The target is small ribosomal subunit protein uS15 from Hyphomicrobiales.

Target sequence: MSITAERKTALMQEHATKAGDTGSPEVQVAILTERITNLTEHFKTHKKDNHSRRGLLKLVSTRRSLLDYVKDRDPARYRAIIERLGIRR

Starting minibinder: SNEENIEDLREFANALRIVDDSDLAPISQVALNFARDFVFEEGGFSEETQEEARKLLDEFEERIGEIELDPDKDREQLISILLRIIDILAAA

Structure prediction before any mutation:
């Protein structure tokens, strides 16, 4: 169960820092977060999907790397991202 | 293969170290489901190995249900249990 193109577009529009933004940390983390949630739900019933499982592990690592990058350079931006997406308490 | 599945379990342990508290429970549940399938259906392990792993898998599942109490402590416990499961399976 991946993210639909329509949902991905909605996430890009909602989290874009400027028009046409498809690559900012805000957009990338939002897309990664949705994919992680969808894959986690997928595995409740499809435990033998090895490609998706390895994909999940890569998504988690990628999202943490992006968040750490933002945190190191702009702590206020980092806090805004995690608060908006419910990643941190 | 069993070697690939054991490596995937190690990658789950690495993932648990780096996920935020909000993802700890859902990612741990995925690891648990994968580990149960590997131990009981895919891996061809002996009944003795399966029973040793079952005890740890049950402990892992119980800790997932308790994560909200103390996420930092729960993370360390979940990782420790997962590594012990890996050790049992790699030795088999």
């Amino acid at each position: 169960m991946s993210i639909t193109a329509e949902r991905k577009t909605a996430l890009m529009q909602e989290h874009a820092t400027k028009a046409g933004d498809t690559g900012s940390p805000e957009v990338q983390v939002a897309i990664l977060t949705e994919r992680i949630t969808n894959l986690t739900e997928h595995f409740k019933t499809h435990k033998k999907d090895n490609h998706s499982r390895r994909g999940l592990l890569k998504l988690v690592s990628t999202r943490r790397s992006l968040l750490d990058y933002v945190k190191d350079r702009d702590p206020a931006r980092y806090r805004a991202i995690i608060e908006r997406l419910g990643i941190r308490r | 293969s069993n070697e690939e599945n054991i490596e995937d379990l190690r990658e789950f342990a690495n993932a648990l170290r780096i996920v935020d508290d909000s993802d700890l429970a859902p990612i741990s549940q995925v690891a648990l489901n994968f580990a149960r399938d590997f131990v009981f259906e895919e891996g061809g392990f002996s009944e003795e190995t399966q029973e040793e792993a079952r005890k740890l898998l049950d402990e892992f599942e119980e800790r997932i249900g308790e994560i909200e109490l103390d996420p930092d402590k729960d993370r360390e416990q979940l990782i420790s249990i997962l590594l012990r499961i890996i050790d049992i399976l790699a030795a088999a």

None of these binders has been made or tested, so every structure and outcome is computed rather than measured.

In round 1, placing tyrosine in place of the binder's Val30 and serine in place of Phe34 makes predicted binding weaker. Both positions lie on helix 2, where Val30 rests against target Thr40, Phe43 and Leu56, and Phe34 against target Arg53. The variant cannot be placed reliably on the target. Tyrosine may crowd the valine's site, and serine may leave the arginine uncovered. The starting sequence remains the working design.

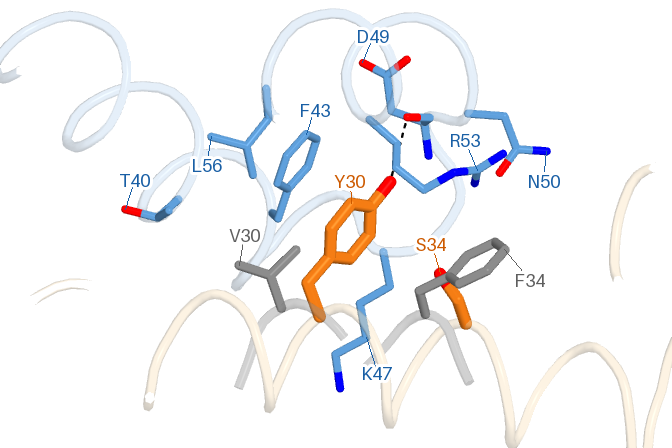
Tyrosine in place of Val30 and serine in place of Phe34 near target Phe43, Arg53 and Leu56, with old side chains gray, new ones orange and target residues blue. These views use one predicted model apiece and draw its polar contacts as dashes; the text goes by what most predictions agree on, which may be fewer bonds.

Carrying tyrosine in place of Asp20 and isoleucine in place of Asp37, the round 2 binder forms a stronger predicted interaction than the working design. Loop residue 20 trades a salt bridge with target Arg64 for broad packing against target Arg64, Leu67, Ile87, Arg88 and Arg89, while binder Asp21 gains a backbone hydrogen bond with target Arg88. On helix 2, Ile37 reaches target Lys47 as well as Lys48. Both new side chains plausibly suit the hydrocarbon stems of these basic residues, and both are carried forward.

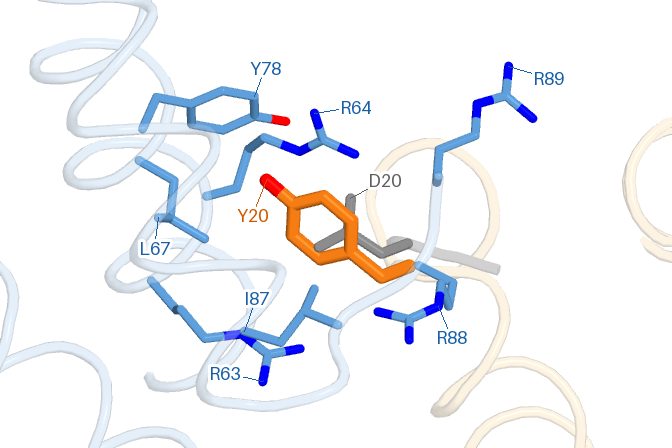
Tyrosine in place of Asp20, among target Arg64, Leu67, Ile87, Arg88 and Arg89.

Versus the working design, the round 3 variant, with phenylalanine in place of Ile27 and tyrosine in place of Asn33, is predicted to be the weaker binder. Along helix 2, position 27 keeps target Leu56 and adds Val60, while position 33 keeps target Lys47 and adds Phe43. The added contacts do not explain the loss, and the pair is dropped.

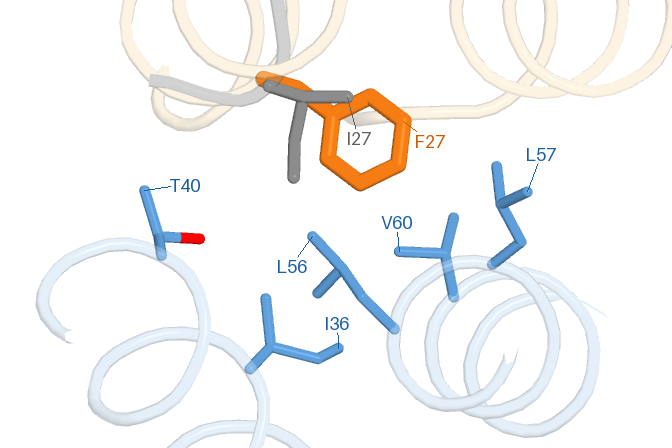
Phenylalanine in place of Ile27, beside target Leu56 and Val60.

In round 4, with tyrosine in place of Asp8 and aspartate in place of Ile18, computed affinity decreases. On helix 1, Tyr8 packs against target Arg53 and Arg54 and hydrogen bonds to their backbone, but loses the aspartate's salt bridges to them. Asp18 gains a salt bridge with target Arg64 while giving up the isoleucine's packing against target Val60 and Ser61. The new contacts apparently do not repay the old, so neither substitution is kept.

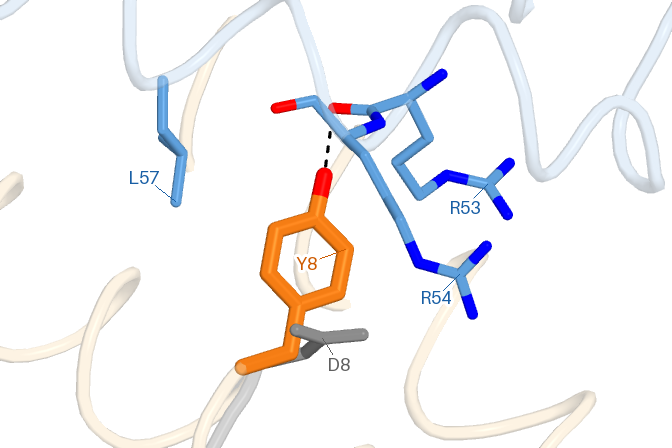
Tyrosine in place of Asp8, beside target Arg53, Arg54 and Leu57.

With leucine in place of Asp23 and aspartate in place of Glu41, modelled binding in round 5 comes out weaker than for the working design. Leu23 touches target Ile36 but cannot form the former salt bridge with target Arg63. At the other end of helix 2, the shorter Asp41 only grazes target Lys48, with which the glutamate pairs. Lost charge pairing at either end could account for the result, and the original acids stay.

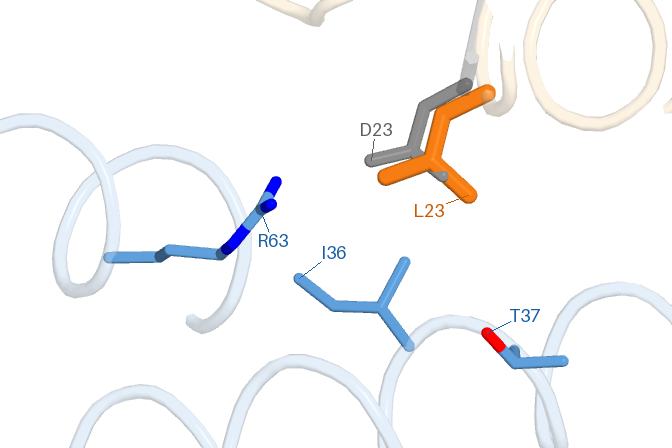
Leucine in place of Asp23, near target Ile36, Thr37 and Arg63.

Round 6 puts proline in place of Ile18 and arginine in place of Asp23, which makes predicted binding far weaker. No dependable model of the complex emerges, so any explanation rests on the old contacts. Proline may distort the part of helix 1 that meets target Val60, Ser61 and Arg64, while arginine would bring a like charge toward target Arg63. The working design stands.

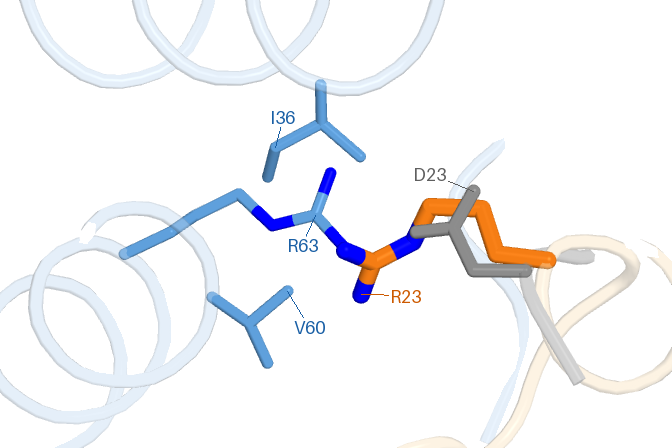
Arginine in place of Asp23, laid onto the earlier design's pose near target Ile36, Val60 and Arg63.

Carrying leucine in place of both Tyr20 and Phe34, the round 7 binder forms a far weaker predicted interaction than the working design. Its position on the target is uncertain. Leucine is hydrophobic but lacks the flat face that Tyr20 offers to the patch around target Leu67 and Ile87, and that Phe34 offers to target Arg53. Either loss could be responsible, and both rings are retained.

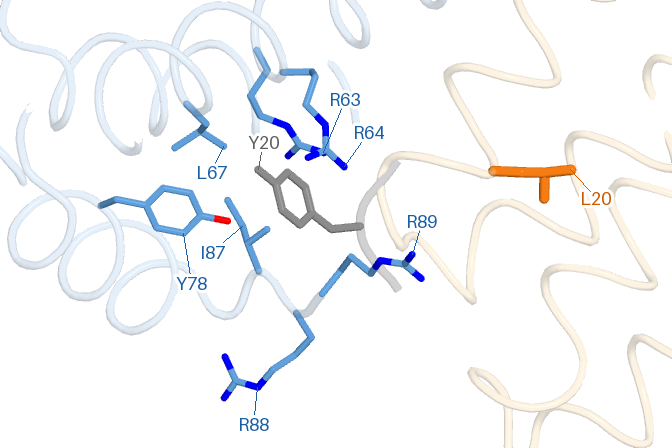
Leucine in place of Tyr20, laid onto the earlier design's pose near target Arg64, Leu67 and Ile87.

The round 8 variant, with valine in place of Ile37 and lysine in place of Glu47, is expected to bind about as well as the working design. Val37 keeps target Lys48 but no longer reaches Lys47, which suggests that this extra reach matters little. Binder position 47, on helix 3, has no lasting contact with the target with either charge. Neither substitution is adopted.

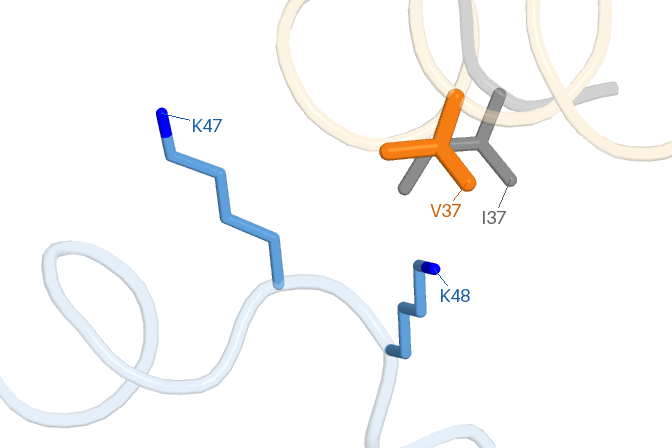
Valine in place of Ile37, beside target Lys47 and Lys48.

In round 9, with aspartate in place of the binder's Glu52, predicted affinity is maintained. This helix 3 residue makes no consistent contact with the target before or after, and shortening it preserves its charge, so little effect would be expected. The working design keeps Glu52.

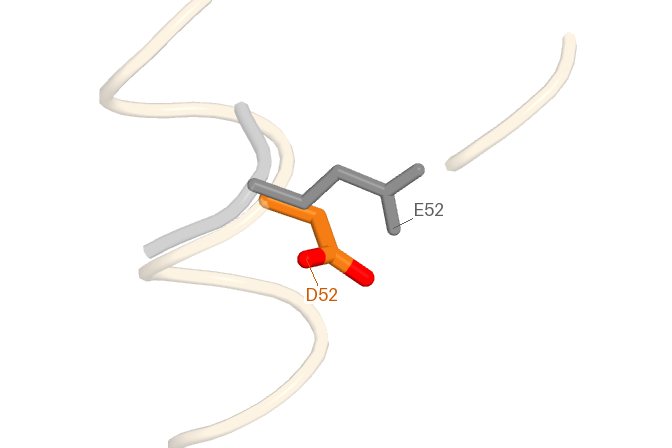
Aspartate in place of Glu52, with no target residue near enough to draw.

With alanine in place of Pro26 and tryptophan in place of Phe34, computed binding in round 10 comes out about equal to that of the working design. Ala26 meets target Thr40 as the proline does, and Trp34 takes over the packing against target Arg53. Aromatic faces often lie well against arginine, and the larger ring seems to be accommodated. The working design is unchanged.

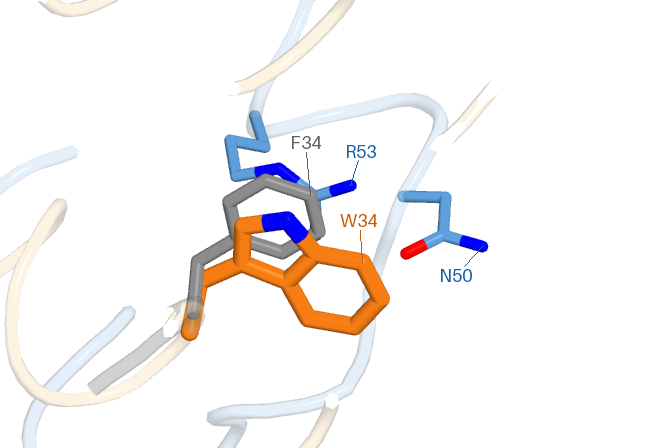
Tryptophan in place of Phe34, near target Asn50 and Arg53.

Round 11 puts tyrosine in place of Val30 and glutamate in place of Asp72, making predicted binding far weaker. In the working design, Val30 sits against target Phe43 and Leu56, and Asp72 on helix 4 forms a salt bridge with target Arg89. The variant has no trustworthy bound arrangement. Because glutamate preserves the charge and Tyr30 also features in round 1, crowding at position 30 is the likelier cause, though it is not tested alone. Both substitutions are set aside.

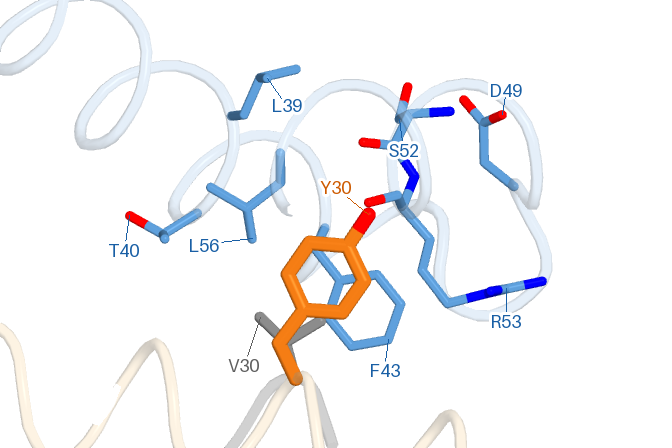
Tyrosine in place of Val30, among target Thr40, Phe43, Arg53 and Leu56.

Carrying methionine in place of Phe12 and threonine in place of Val19, the round 12 binder forms a stronger modelled interaction than the working design. Met12, on helix 1, lies against target Arg53 and Leu57 just as the ring does. In the loop, the valine's packing against target Val60 gives way to light contact with Val60 and Arg63, and binder Ile27 loses touch with target Leu56. Flexible methionine may fit more comfortably, but the contacts alone do not explain the gain. Both substitutions enter the working design.

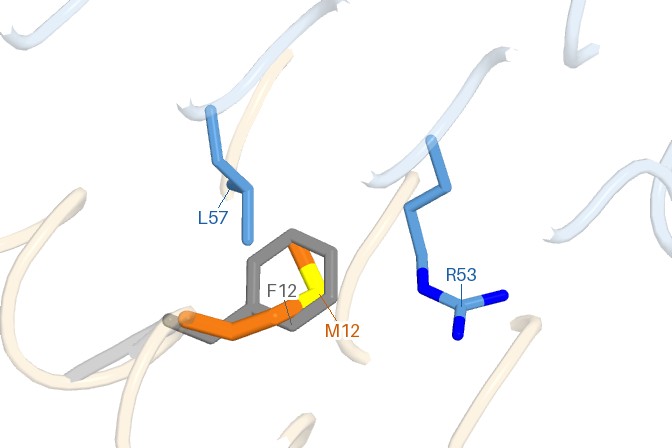
Methionine in place of Phe12, beside target Arg53 and Leu57.

Versus this working design, the round 13 variant, with phenylalanine in place of Ile18 and aspartate in place of Phe34, is predicted to be much the weaker binder. Phe18 keeps the backbone hydrogen bond to target Arg64 but loses the packing against target Val60 and Ser61. Asp34 and binder Glu11 form salt bridges with target Arg53, while binder Glu41 loses its own with target Lys48. New charge pairs seem a poor exchange for the lost packing, and the variant is discarded.

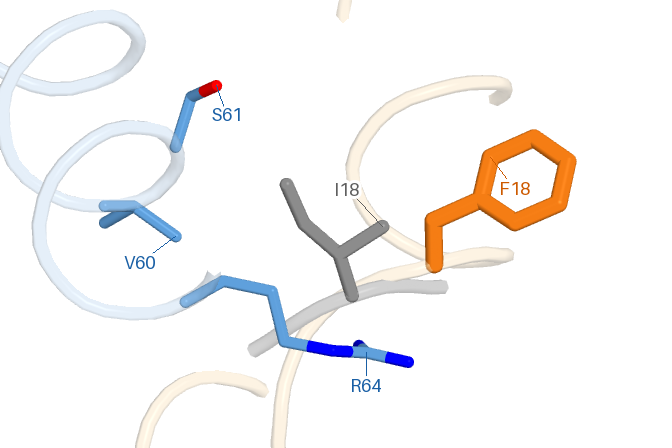
Phenylalanine in place of Ile18, near target Val60, Ser61 and Arg64.

In round 14, with threonine in place of Asn33, predicted affinity increases. Either residue at this helix 2 position packs against target Lys47, and farther away binder Tyr20 gains contact with target Ile82. As the only substitution, threonine earns the credit, although the mechanism is uncertain. Its methyl group may suit the lysine's stem, or the binder may settle a little differently. Thr33 is carried forward.

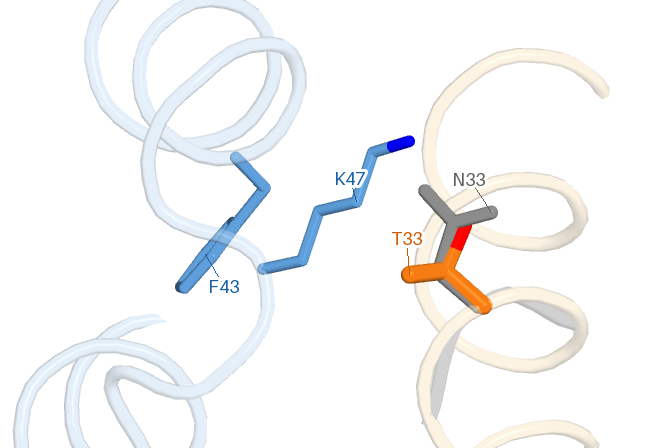
Threonine in place of Asn33, near target Phe43 and Lys47.

With glycine in place of Pro26, modelled binding in round 15 comes out level with the working design. Lacking a side chain, Gly26 only brushes target Thr40, and binder Tyr20 loses target Ile82. In possible compensation, binder Ser22 hydrogen bonds to the backbone of target Arg88, and binder Ile27 regains target Leu56. Pro26 appears dispensable but stays.

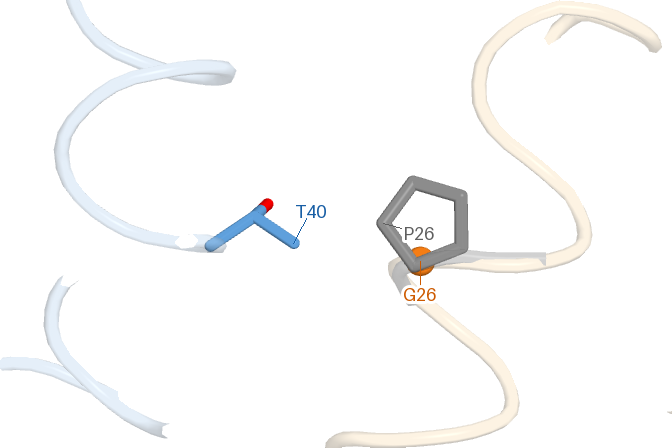
Glycine in place of Pro26, beside target Thr40.

Round 16 puts proline in place of Glu11 and leucine in place of Asp23, which makes computed binding far weaker. Position 11 scarcely meets target Leu57 in either form, but proline lacks the amide hydrogen needed within helix 1 and may disrupt it. Leu23 again exchanges the salt bridge with target Arg63 for contact with target Ile36, and binder Asp21 loses its hold on target Arg88. A new salt bridge from binder Glu4 to target Arg54 evidently cannot compensate, and neither substitution is kept.

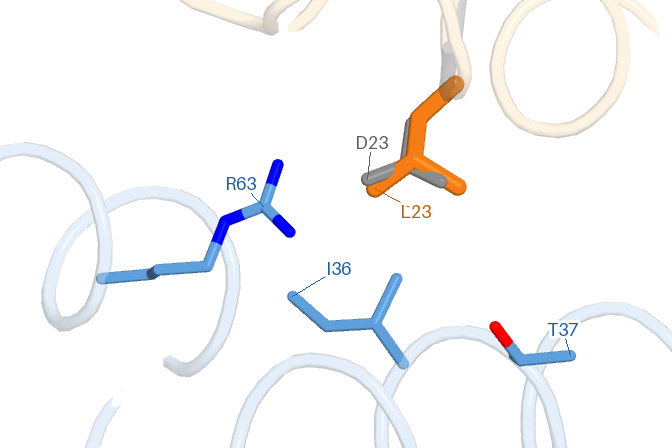
Leucine in place of Asp23, with target Ile36, Thr37 and Arg63.

Carrying lysine in place of Leu83, the round 17 binder forms a predicted interaction that roughly matches that of the working design. Neither side chain at this helix 4 position engages the target steadily. The backbones of binder Ile18 and Thr19 gain hydrogen bonds to target Arg89, without evident benefit. Leu83 remains.

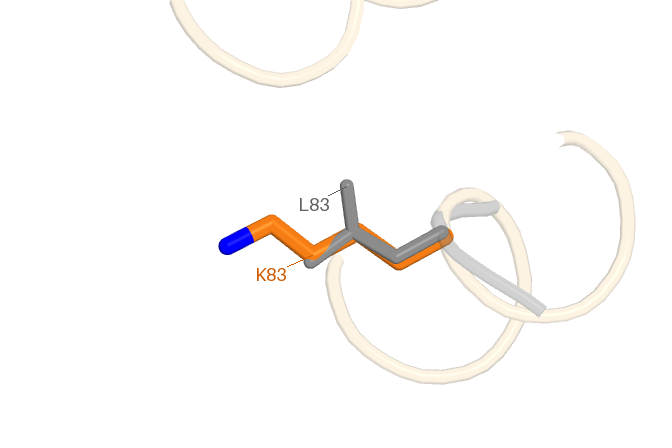
Lysine in place of Leu83, with no target residue close enough to show.

The round 18 variant, with glutamate in place of Ile18 and isoleucine in place of Tyr20, is expected to be about as good a binder as the working design. Glu18 keeps the backbone hydrogen bond to target Arg64 and packs there instead of against target Val60 and Ser61. Ile20 touches only target Arg63 and Ile87, losing the tyrosine's hydrogen bond to target Tyr78. Binder Asp21 parts from target Arg88, while binder Thr19 gains a hydrogen bond to target Arg63. The contacts do not readily explain why these losses cost so little, but they show that position 20 need not always be aromatic. The pair is not adopted.

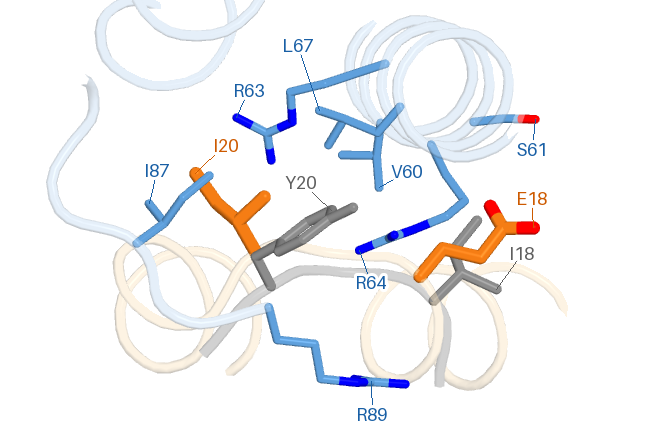
Isoleucine in place of Tyr20 and glutamate in place of Ile18, near target Val60, Arg63, Arg64 and Ile87.

The best design overall is the one from round 14, which carries Met12, Thr19, Tyr20, Thr33 and Ile37. It is predicted to bind far better than the starting sequence, and its interface is modelled with confidence.

Final minibinder: SNEENIEDLREMANALRITYDSDLAPISQVALTFARIFVFEEGGFSEETQEEARKLLDEFEERIGEIELDPDKDREQLISILLRIIDILAAA

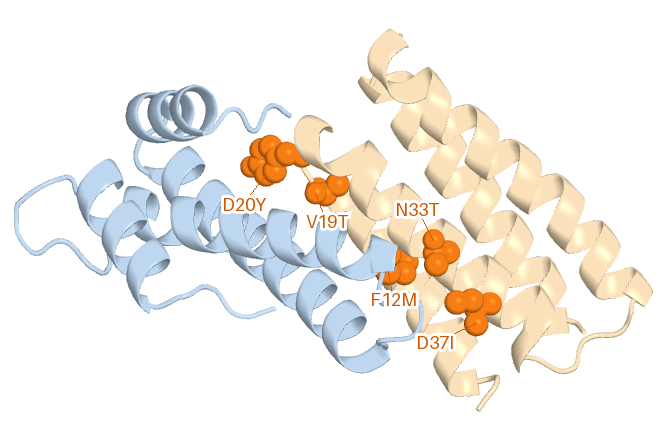
The whole final complex, with the target pale blue, the binder pale orange and the side chains that differ from the start shown as orange spheres.

The target offers hydrophobic patches surrounded by arginines and lysines, and the predictions favor a binder that pairs with some of these charges and packs against others. They favor acids at binder positions 8, 23 and 41: aspartate facing target Arg53 and Arg54, aspartate facing target Arg63, and glutamate reaching target Lys48. Elsewhere a basic neighbor does not call for an acid. Tyr20 and Ile37 together are preferred to aspartates, and position 34 fares best with phenylalanine or tryptophan against target Arg53.

For the remaining packing, the predictions favor modest side chains on the binder: Val30 against target Phe43 and Leu56, Thr33 against target Lys47, Ile18 against target Val60 and Ser61, and Met12, accompanied by Thr19, against target Arg53 and Leu57. There is latitude at binder position 26, at 18 and 20 when changed together to glutamate and isoleucine, and at the noncontacting positions 47, 52 and 83. The predictions disfavor variants with tyrosine at 30, added rings at 27 and 33, no ring at 34, no acid at 23, or proline in helix 1. Because these substitutions all come in pairs, each warning about a single position remains an inference.